Student: The target is a HEPN domain-containing protein from Synechococcales.

Target sequence: MRPIATACCSMANPEATRLLRIARRDLKMARRLLDPDVEEPSWGWAAQQCLEKTLKAWLHSRGVQPPATHDIARLLLLLQKAGVDITELKPLRAFSTFAVQCRYDDDPGELGLDRAAWCNRAEALIEQVEIQIV

Starting nanobody: ELQLVESGGGLVQAGGSLTVSCAASGDTISNYLLGWSRQAPGKERELVAEILPRGTTYYADTVKGRFTISRDNAKNTLYLQMNSLKPEDTAMYYCAAIHNLGGWGPFTHWGQGTQVTVSG

Structure prediction before any mutation:
């Protein structure tokens, strides 16, 4: 019996791994932009890039080729179709690229999430996906 | 359902130390992003510290270097060690959690709070 499915069974998903490495670089950029004097579109761009790549990595781990899109809601729908429970991820649909960059909601208590907290959530999601591709 | 109960608050003199604890029941904390928030009278609630399931920690600038968040998964308990306390640290301290796999949005589970009063 040879040692397996092609030496790559323990190296699972190289494309997902690459995307998560890039997502962590985008997250690092978002954390450098936490200063509220930094314009919201600059921070939101970095945050969105991080999230998009994390979700695409997750799709790869589920055997789904992610489309060439920046649309977070579409990526979440594809994850749902791939069997992922997205119930708690649905707020990310409201924080699509446009909503993240142009959000004007004055009710922070309902969302409760500043830039640093958002970045911590993003890191936790990356960790979750990393476990699934190993 | 995860339930959180804080303890260990009290009166302490400026410069002193205090540890507050958060005992969890109903679920294990190992898969939660956990944190401490505080609210002083007349002020907005402030996130003080967070700890991720893998142990990475984050602190508000106002407490960095003085406070340490930690977790003990075997005891199902979250801690906040507070050193070099100042009167402005006076607040109700809340333990909070959100399930890592469900994880975007504000904390979904909160304790009742424990009062820390720094006199001085």
């Amino acid at each position: 019996m040879r040692p397996i499915a092609t030496a790559c069974c323990s190296m699972a998903n190289p494309e997902a791994t690459r995307l998560l490495r890039i997502a962590r670089r985008d997250l690092k950029m978002a954390r450098r932009l936490l200063d509220p004097d930094v314009e919201e579109p600059s921070w939101g761009w970095a945050a969105q890039q991080c999230l998009e790549k994390t979700l695409k990595a997750w799709l790869h781990s589920r055997g789904v080729q992610p489309p060439a899109t920046h649309d977070i809601a579409r990526l979440l729908l594809l994850l749902q179709k791939a069997g992922v429970d997205i119930t708690e991820l649905k707020p990310l649909r409201a924080f699509s690229t446009f909503a993240v960059q142009c959000r004007y909601d004055d009710d922070p208590g309902e969302l409760g999430l500043d830039r640093a907290a958002w970045c911590n959530r993003a890191e936790a999601l990356i960790e979750q996906v990393e476990i699934q591709i190993v | 359902e995860l339930q959180l109960v804080e303890s260990g608050g009290g009166l302490v003199q400026a410069g002193g130390s205090l540890t507050v604890s958060c005992a969890a029941s109903g679920d294990t904390i190992s898969n939660y992003l956990l944190g401490w928030s505080r609210q002083a009278p007349g002020k907005e609630r402030e996130l003080v510290a967070e700890i991720l399931p893998r142990g990475t920690t984050y602190y508000a600038d106002t407490v960095k270097g003085r406070f340490t968040i930690s977790r003990d998964n075997a005891k199902n308990t979250l801690y906040l060690q507070m050193n070099s306390l100042k009167p402005e640290d006076t607040a109700m301290y809340y333990c909070a959690a959100i399930h890592n796999l469900g994880g975007w949005g504000p904390f979904t589970h909160w304790g009742q709070g424990t009062q820390v009063t720094v006199s001085g």

All structures and effects on binding here are computed, not measured.

What does N100→V in the binder's CDR3 do?

Tutor: It is predicted to strengthen binding. With N100 the nanobody has no reliable placement, whereas V100 rests against target A124 and Q128. A small nonpolar side chain probably suits this helical surface better than an amide. This variant becomes the parent sequence.

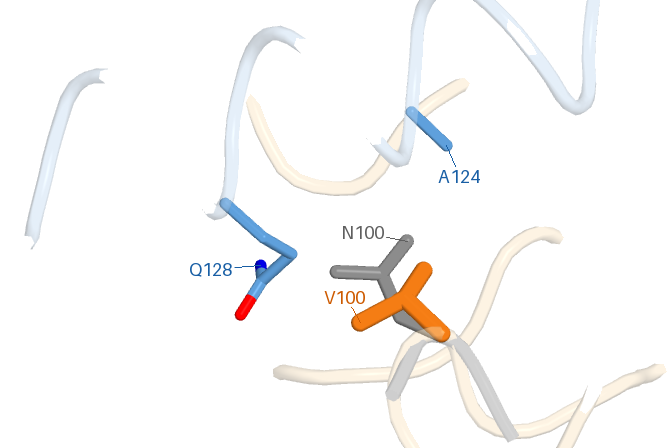
N100→V beside target A124 and Q128, with the old side chain gray, the new one orange and target residues blue. In every panel, a dashed line is a polar contact in that particular model; a bond that most other predictions lack is treated as absent in the text.

Student: What about Y58→Q in CDR2?

Tutor: The modelled interaction gets much weaker. Binder Y58 hydrogen-bonds to target R31 and E123 and lies against both, as well as N120. With glutamine, the binding mode becomes uncertain. Glutamine can hydrogen-bond too, so the ring's reach and packing probably matter. Y58 stays.

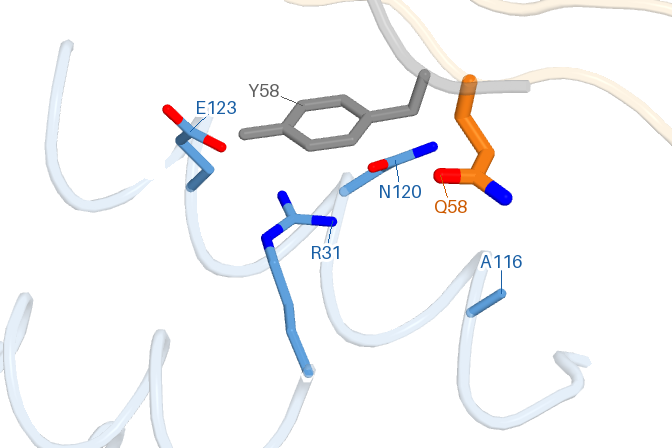
Y58→Q with target R31, A116, N120 and E123.

Student: And W104→F in CDR3?

Tutor: That ranks far higher and joins the parent sequence. Tryptophan contacts target L51, L92, W118, R121, A122 and L125, and phenylalanine keeps all but L51. The smaller ring may fit this largely hydrophobic pocket more comfortably.

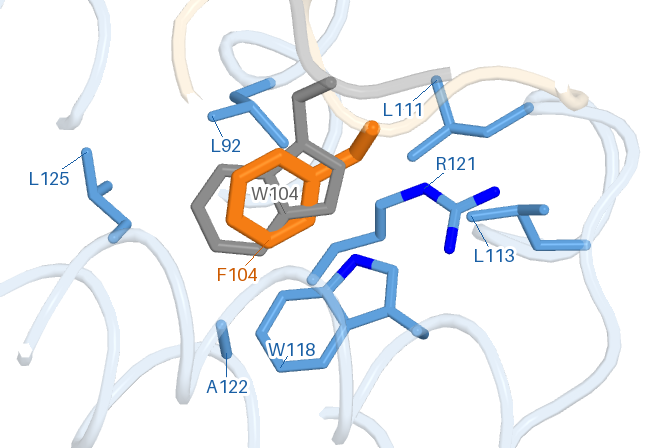
W104→F among target L92, W118, R121, A122 and L125.

Student: How does F107→K, further along CDR3, fare?

Tutor: It is predicted to be strongly deleterious, so F107 remains. Phenylalanine only grazes target R121, yet lysine leaves no dependable complex. A positive charge near that arginine may be unfavorable, or the ring may support the loop.

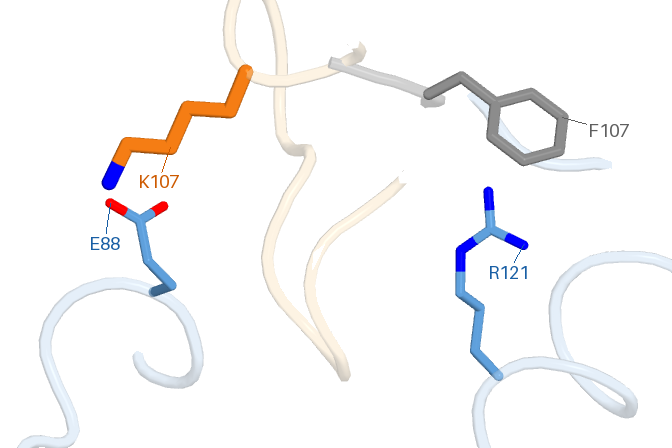
F107→K laid onto the parent's pose, with target E88 and R121.

Student: What happens with G102→F in the same loop?

Tutor: It ranks lower and is dropped. Both residues merely brush target E88, so the ring adds no real packing, while binder E50 loses its packing against target N120. The bulk may shift the binder.

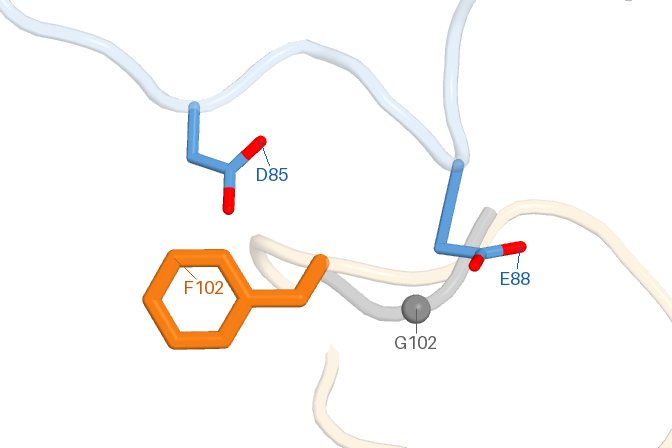
G102→F near target D85 and E88.

Student: Suppose we combine L52→I + L101→A + G103→E?

Tutor: Predicted binding weakens sharply, with no clear placement. In the parent sequence, which stands, CDR2's L52 meets target E123, A124 and E127. In CDR3, L101 meets target W58, and G103 skims target E88, L89 and R121. Lost packing or repulsion from E88 could contribute, but the effects cannot be separated.

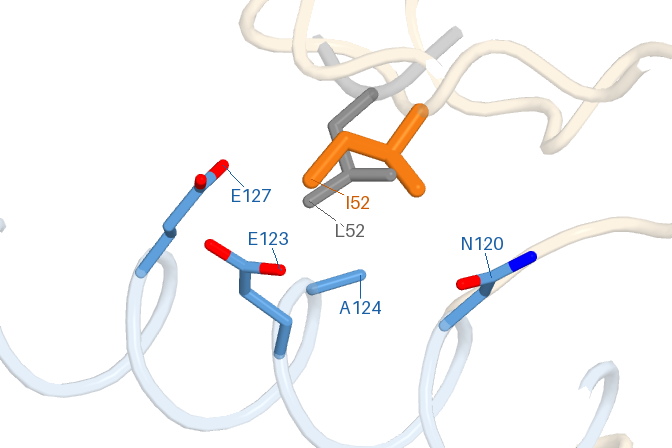
L52→I with target N120, E123, A124 and E127.

Student: What does F107→W do?

Tutor: It is predicted to weaken binding and is not kept. Either ring only grazes target R121. The binder's G103 backbone gains a hydrogen bond to R121, but its E50 loses a salt bridge to that arginine, and its L33 loses contact with target N120. The larger ring seems to disturb its neighbors.

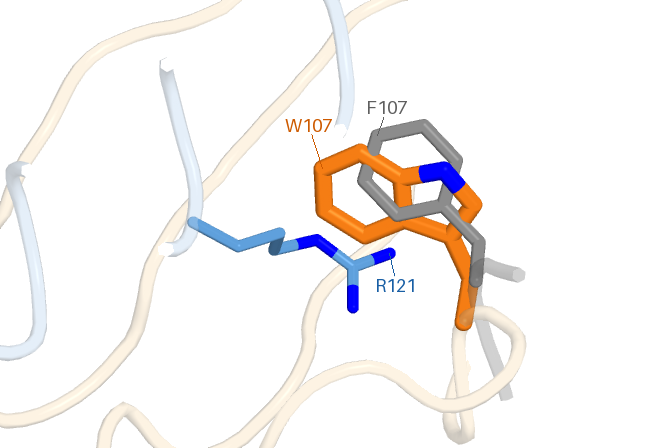
F107→W beside target R121.

Student: And L33→T + G103→S + F104→W?

Tutor: This variant ranks far lower, lacks a reliable pose and is discarded. In the parent sequence, CDR1's L33 lies against target N120 and R121, G103 skims the surface around target E88, and F104 fills the pocket. Restoring tryptophan reverses a large predicted gain, though the other substitutions may also cost something.

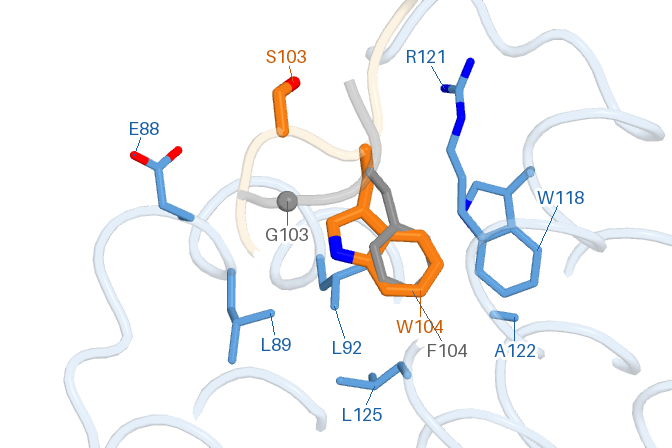
F104→W + G103→S with target E88, L89, L92, W118 and R121.

Student: How about G105→E in CDR3?

Tutor: The modelled interaction becomes far weaker, so glycine stays. The backbone hydrogen bond to target R121 survives, but the new carboxylate sits near target E88, making charge repulsion a likely cause.

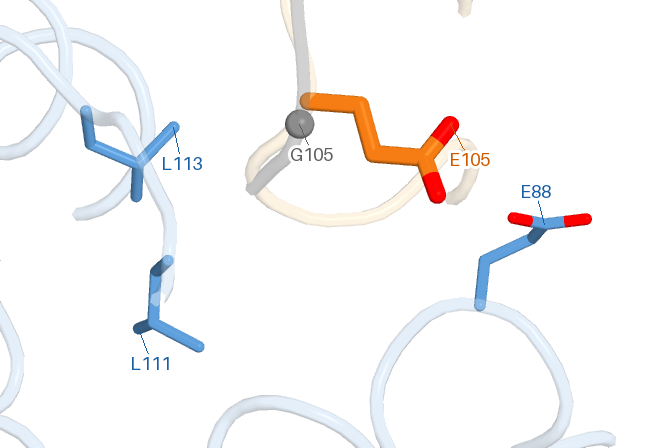
G105→E near target E88, L111 and L113.

Student: What is the result of F104→E?

Tutor: It is predicted to be highly deleterious. Phenylalanine's packing with target L92, W118, R121, A122 and L125 gives way to an uncertain placement. Burying a charge there is probably costly, even with R121 nearby. F104 is retained.

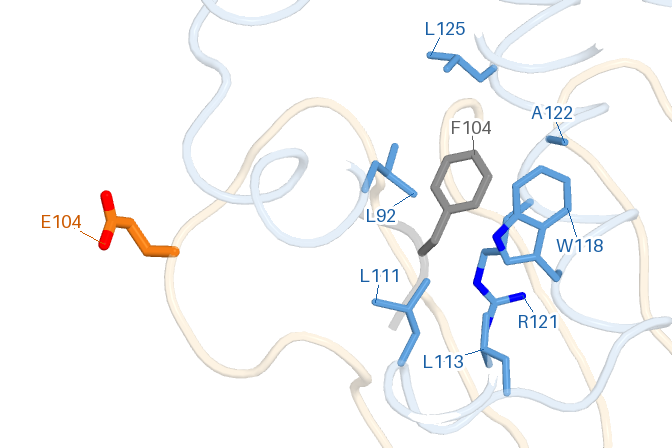
F104→E laid onto the parent's pose, with target L92, W118, R121 and L125.

Student: What about R54→L + T56→R + P106→G?

Tutor: Together they are predicted to be beneficial, and all enter the parent sequence. In CDR2, L54 keeps the contact arginine makes with target E127 and adds I131. R56 forms a salt bridge with target E123, where threonine only brushes E123 and E127. In CDR3, G106 sheds proline's faint contacts with target L111, G112 and L113 but still grazes R121. Binder L33 also gains target A124. Added nonpolar packing and charge pairing are plausible reasons, but no substitution can take the credit alone.

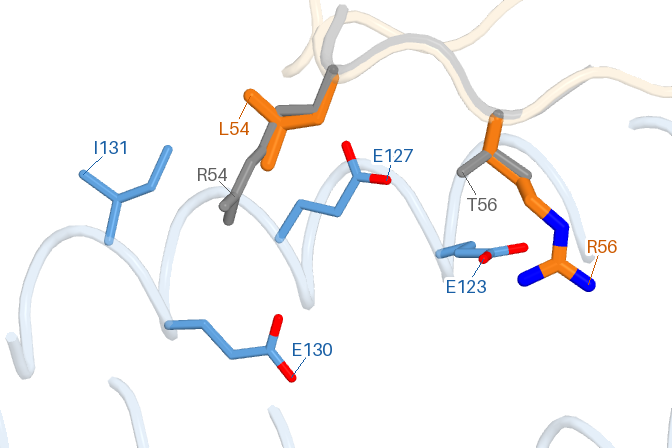
R54→L + T56→R with target E123, E127, E130 and I131.

Student: How does L33→W + R56→K + F104→D compare?

Tutor: It ranks far below the new parent sequence and is set aside, with no convincing complex. It alters L33's packing against target N120, R121 and A124, the salt bridge to target E123, and the ring in the pocket, which now includes target L89. Aspartate at 104 echoes the glutamate variant, making it a suspect without isolating it.

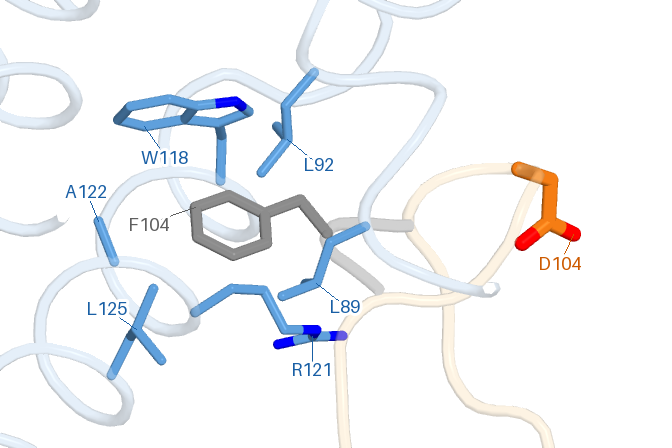
F104→D laid onto the parent's pose, with target L89, L92, W118 and L125.

Student: And L33→M + Y58→N + G102→N?

Tutor: Binding is predicted to be much weaker, and the placement is unresolved, so none is kept. Asparagine is probably too short to replace Y58's hydrogen bonds to target R31 and E123. Changing L33's packing or the glycine beside target E88 could also matter.

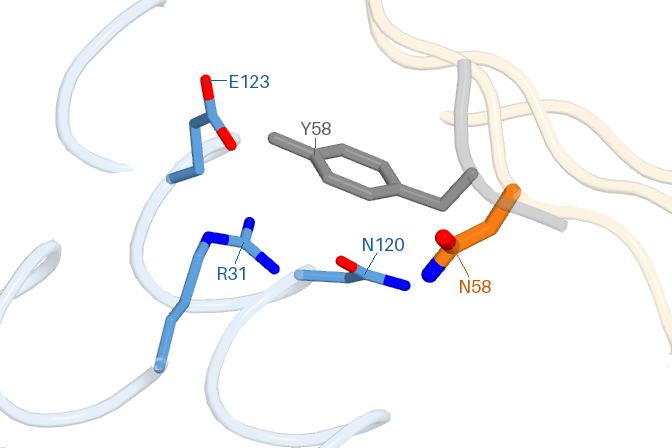
Y58→N with target R31, N120 and E123.

Student: What does T108→V in CDR3 do?

Tutor: It ranks much lower, so T108 stays. Neither residue contacts the target steadily, suggesting an indirect effect. Binder L33 and E50 lose packing against target A124 and N120, respectively, and the backbone hydrogen bond to target R121 moves from G105 to G103. Binder L101 gains target L89, but R56 approaches the like charge of target R24.

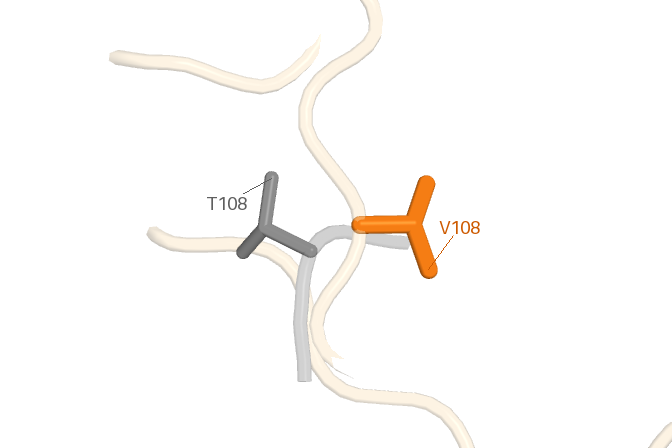
T108→V, with no target residue close enough to be drawn.

Student: What about G103→S by itself?

Tutor: It is predicted to weaken binding greatly and is rejected. Glycine lightly touches target E88, L89 and R121, while serine settles against E88. Binder L101 gains target Q128, and L33 loses target A124. These small shifts hardly explain the drop; the loop may need glycine's backbone freedom.

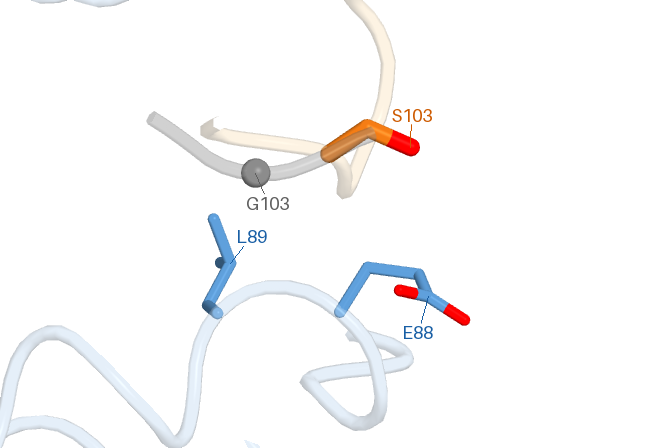
G103→S beside target E88 and L89.

Student: How does G106→D fare?

Tutor: The modelled interaction gets weaker, and G106 remains. Both residues make only slight contact with target R121, so the contacts do not explain the difference.

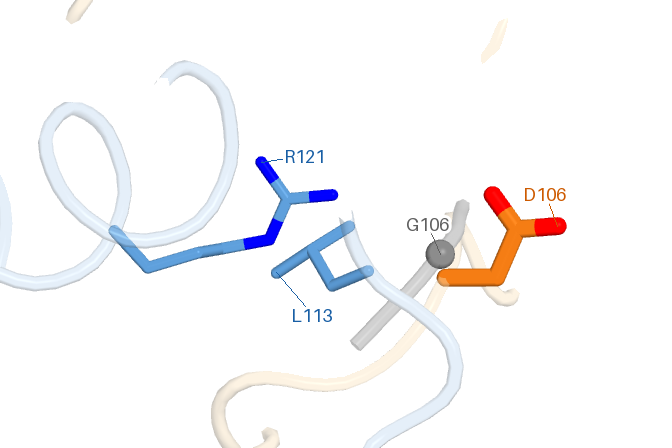
G106→D near target L113 and R121.

Student: And P53→T + G103→K + F107→L?

Tutor: The combination is predicted to be strongly deleterious, with no trustworthy pose, and is not adopted. The original residues touch the target only lightly: CDR2's P53 at A124 and E127, G103 around E88, and F107 at R121. Altered loop shapes could be responsible, but no single cause is isolated.

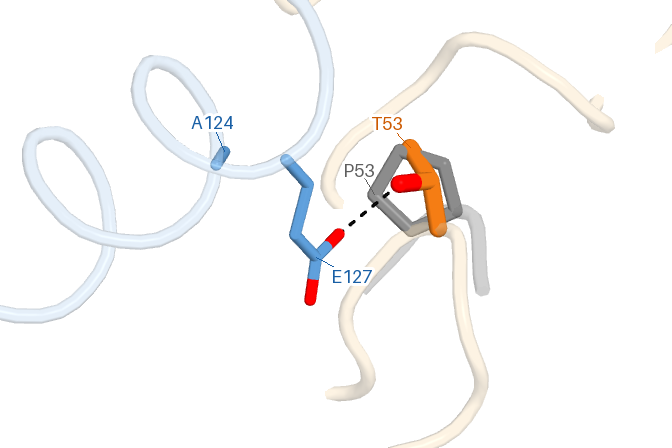
P53→T with target A124 and E127.

Student: Which design ranks highest overall?

Tutor: The one carrying R54→L + T56→R + N100→V + W104→F + P106→G. It ranks far above the start and has a confidently predicted interface.

Its sequence: ELQLVESGGGLVQAGGSLTVSCAASGDTISNYLLGWSRQAPGKERELVAEILPLGRTYYADTVKGRFTISRDNAKNTLYLQMNSLKPEDTAMYYCAAIHVLGGFGGFTHWGQGTQVTVSG

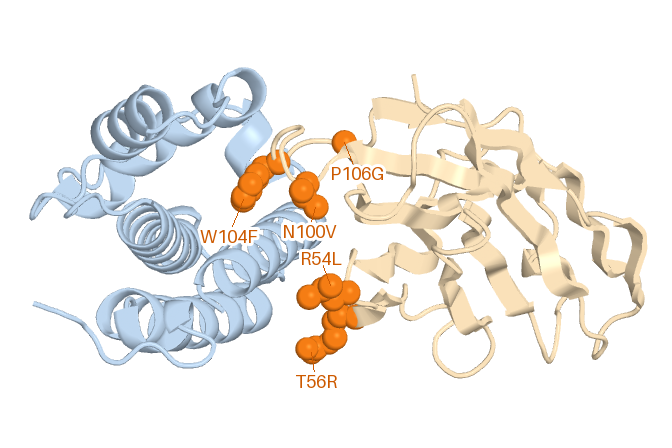
The whole final complex, with the target pale blue, the binder pale orange and side chains that differ from the start as orange spheres.

Student: So what does this target want from a binder?

Tutor: The predictions favor a nonpolar CDR3 core against the target's helices. Phenylalanine at 104 suits the pocket of target L89, L92, W118, R121, A122 and L125, supported by V100 on target Q128 and L101 on target W58. Target R121 is also held by the binder's E50 salt bridge, G105 backbone hydrogen bond, and packing from L33 and I98.

In CDR2, they favor tyrosine at 58, hydrogen-bonding to target R31 and E123, with L52 packed along the helix. Leucine at 54 near target I131 and arginine at 56 facing target E123 are favored too, though only as a set with G106.

They disfavor tryptophan or an acid at 104, glutamine at 58, and a negative charge at 105 beside target E88. They also argue against casually replacing binder G102, G103, G106, F107 or T108, which touch the target little but may shape the loop that does.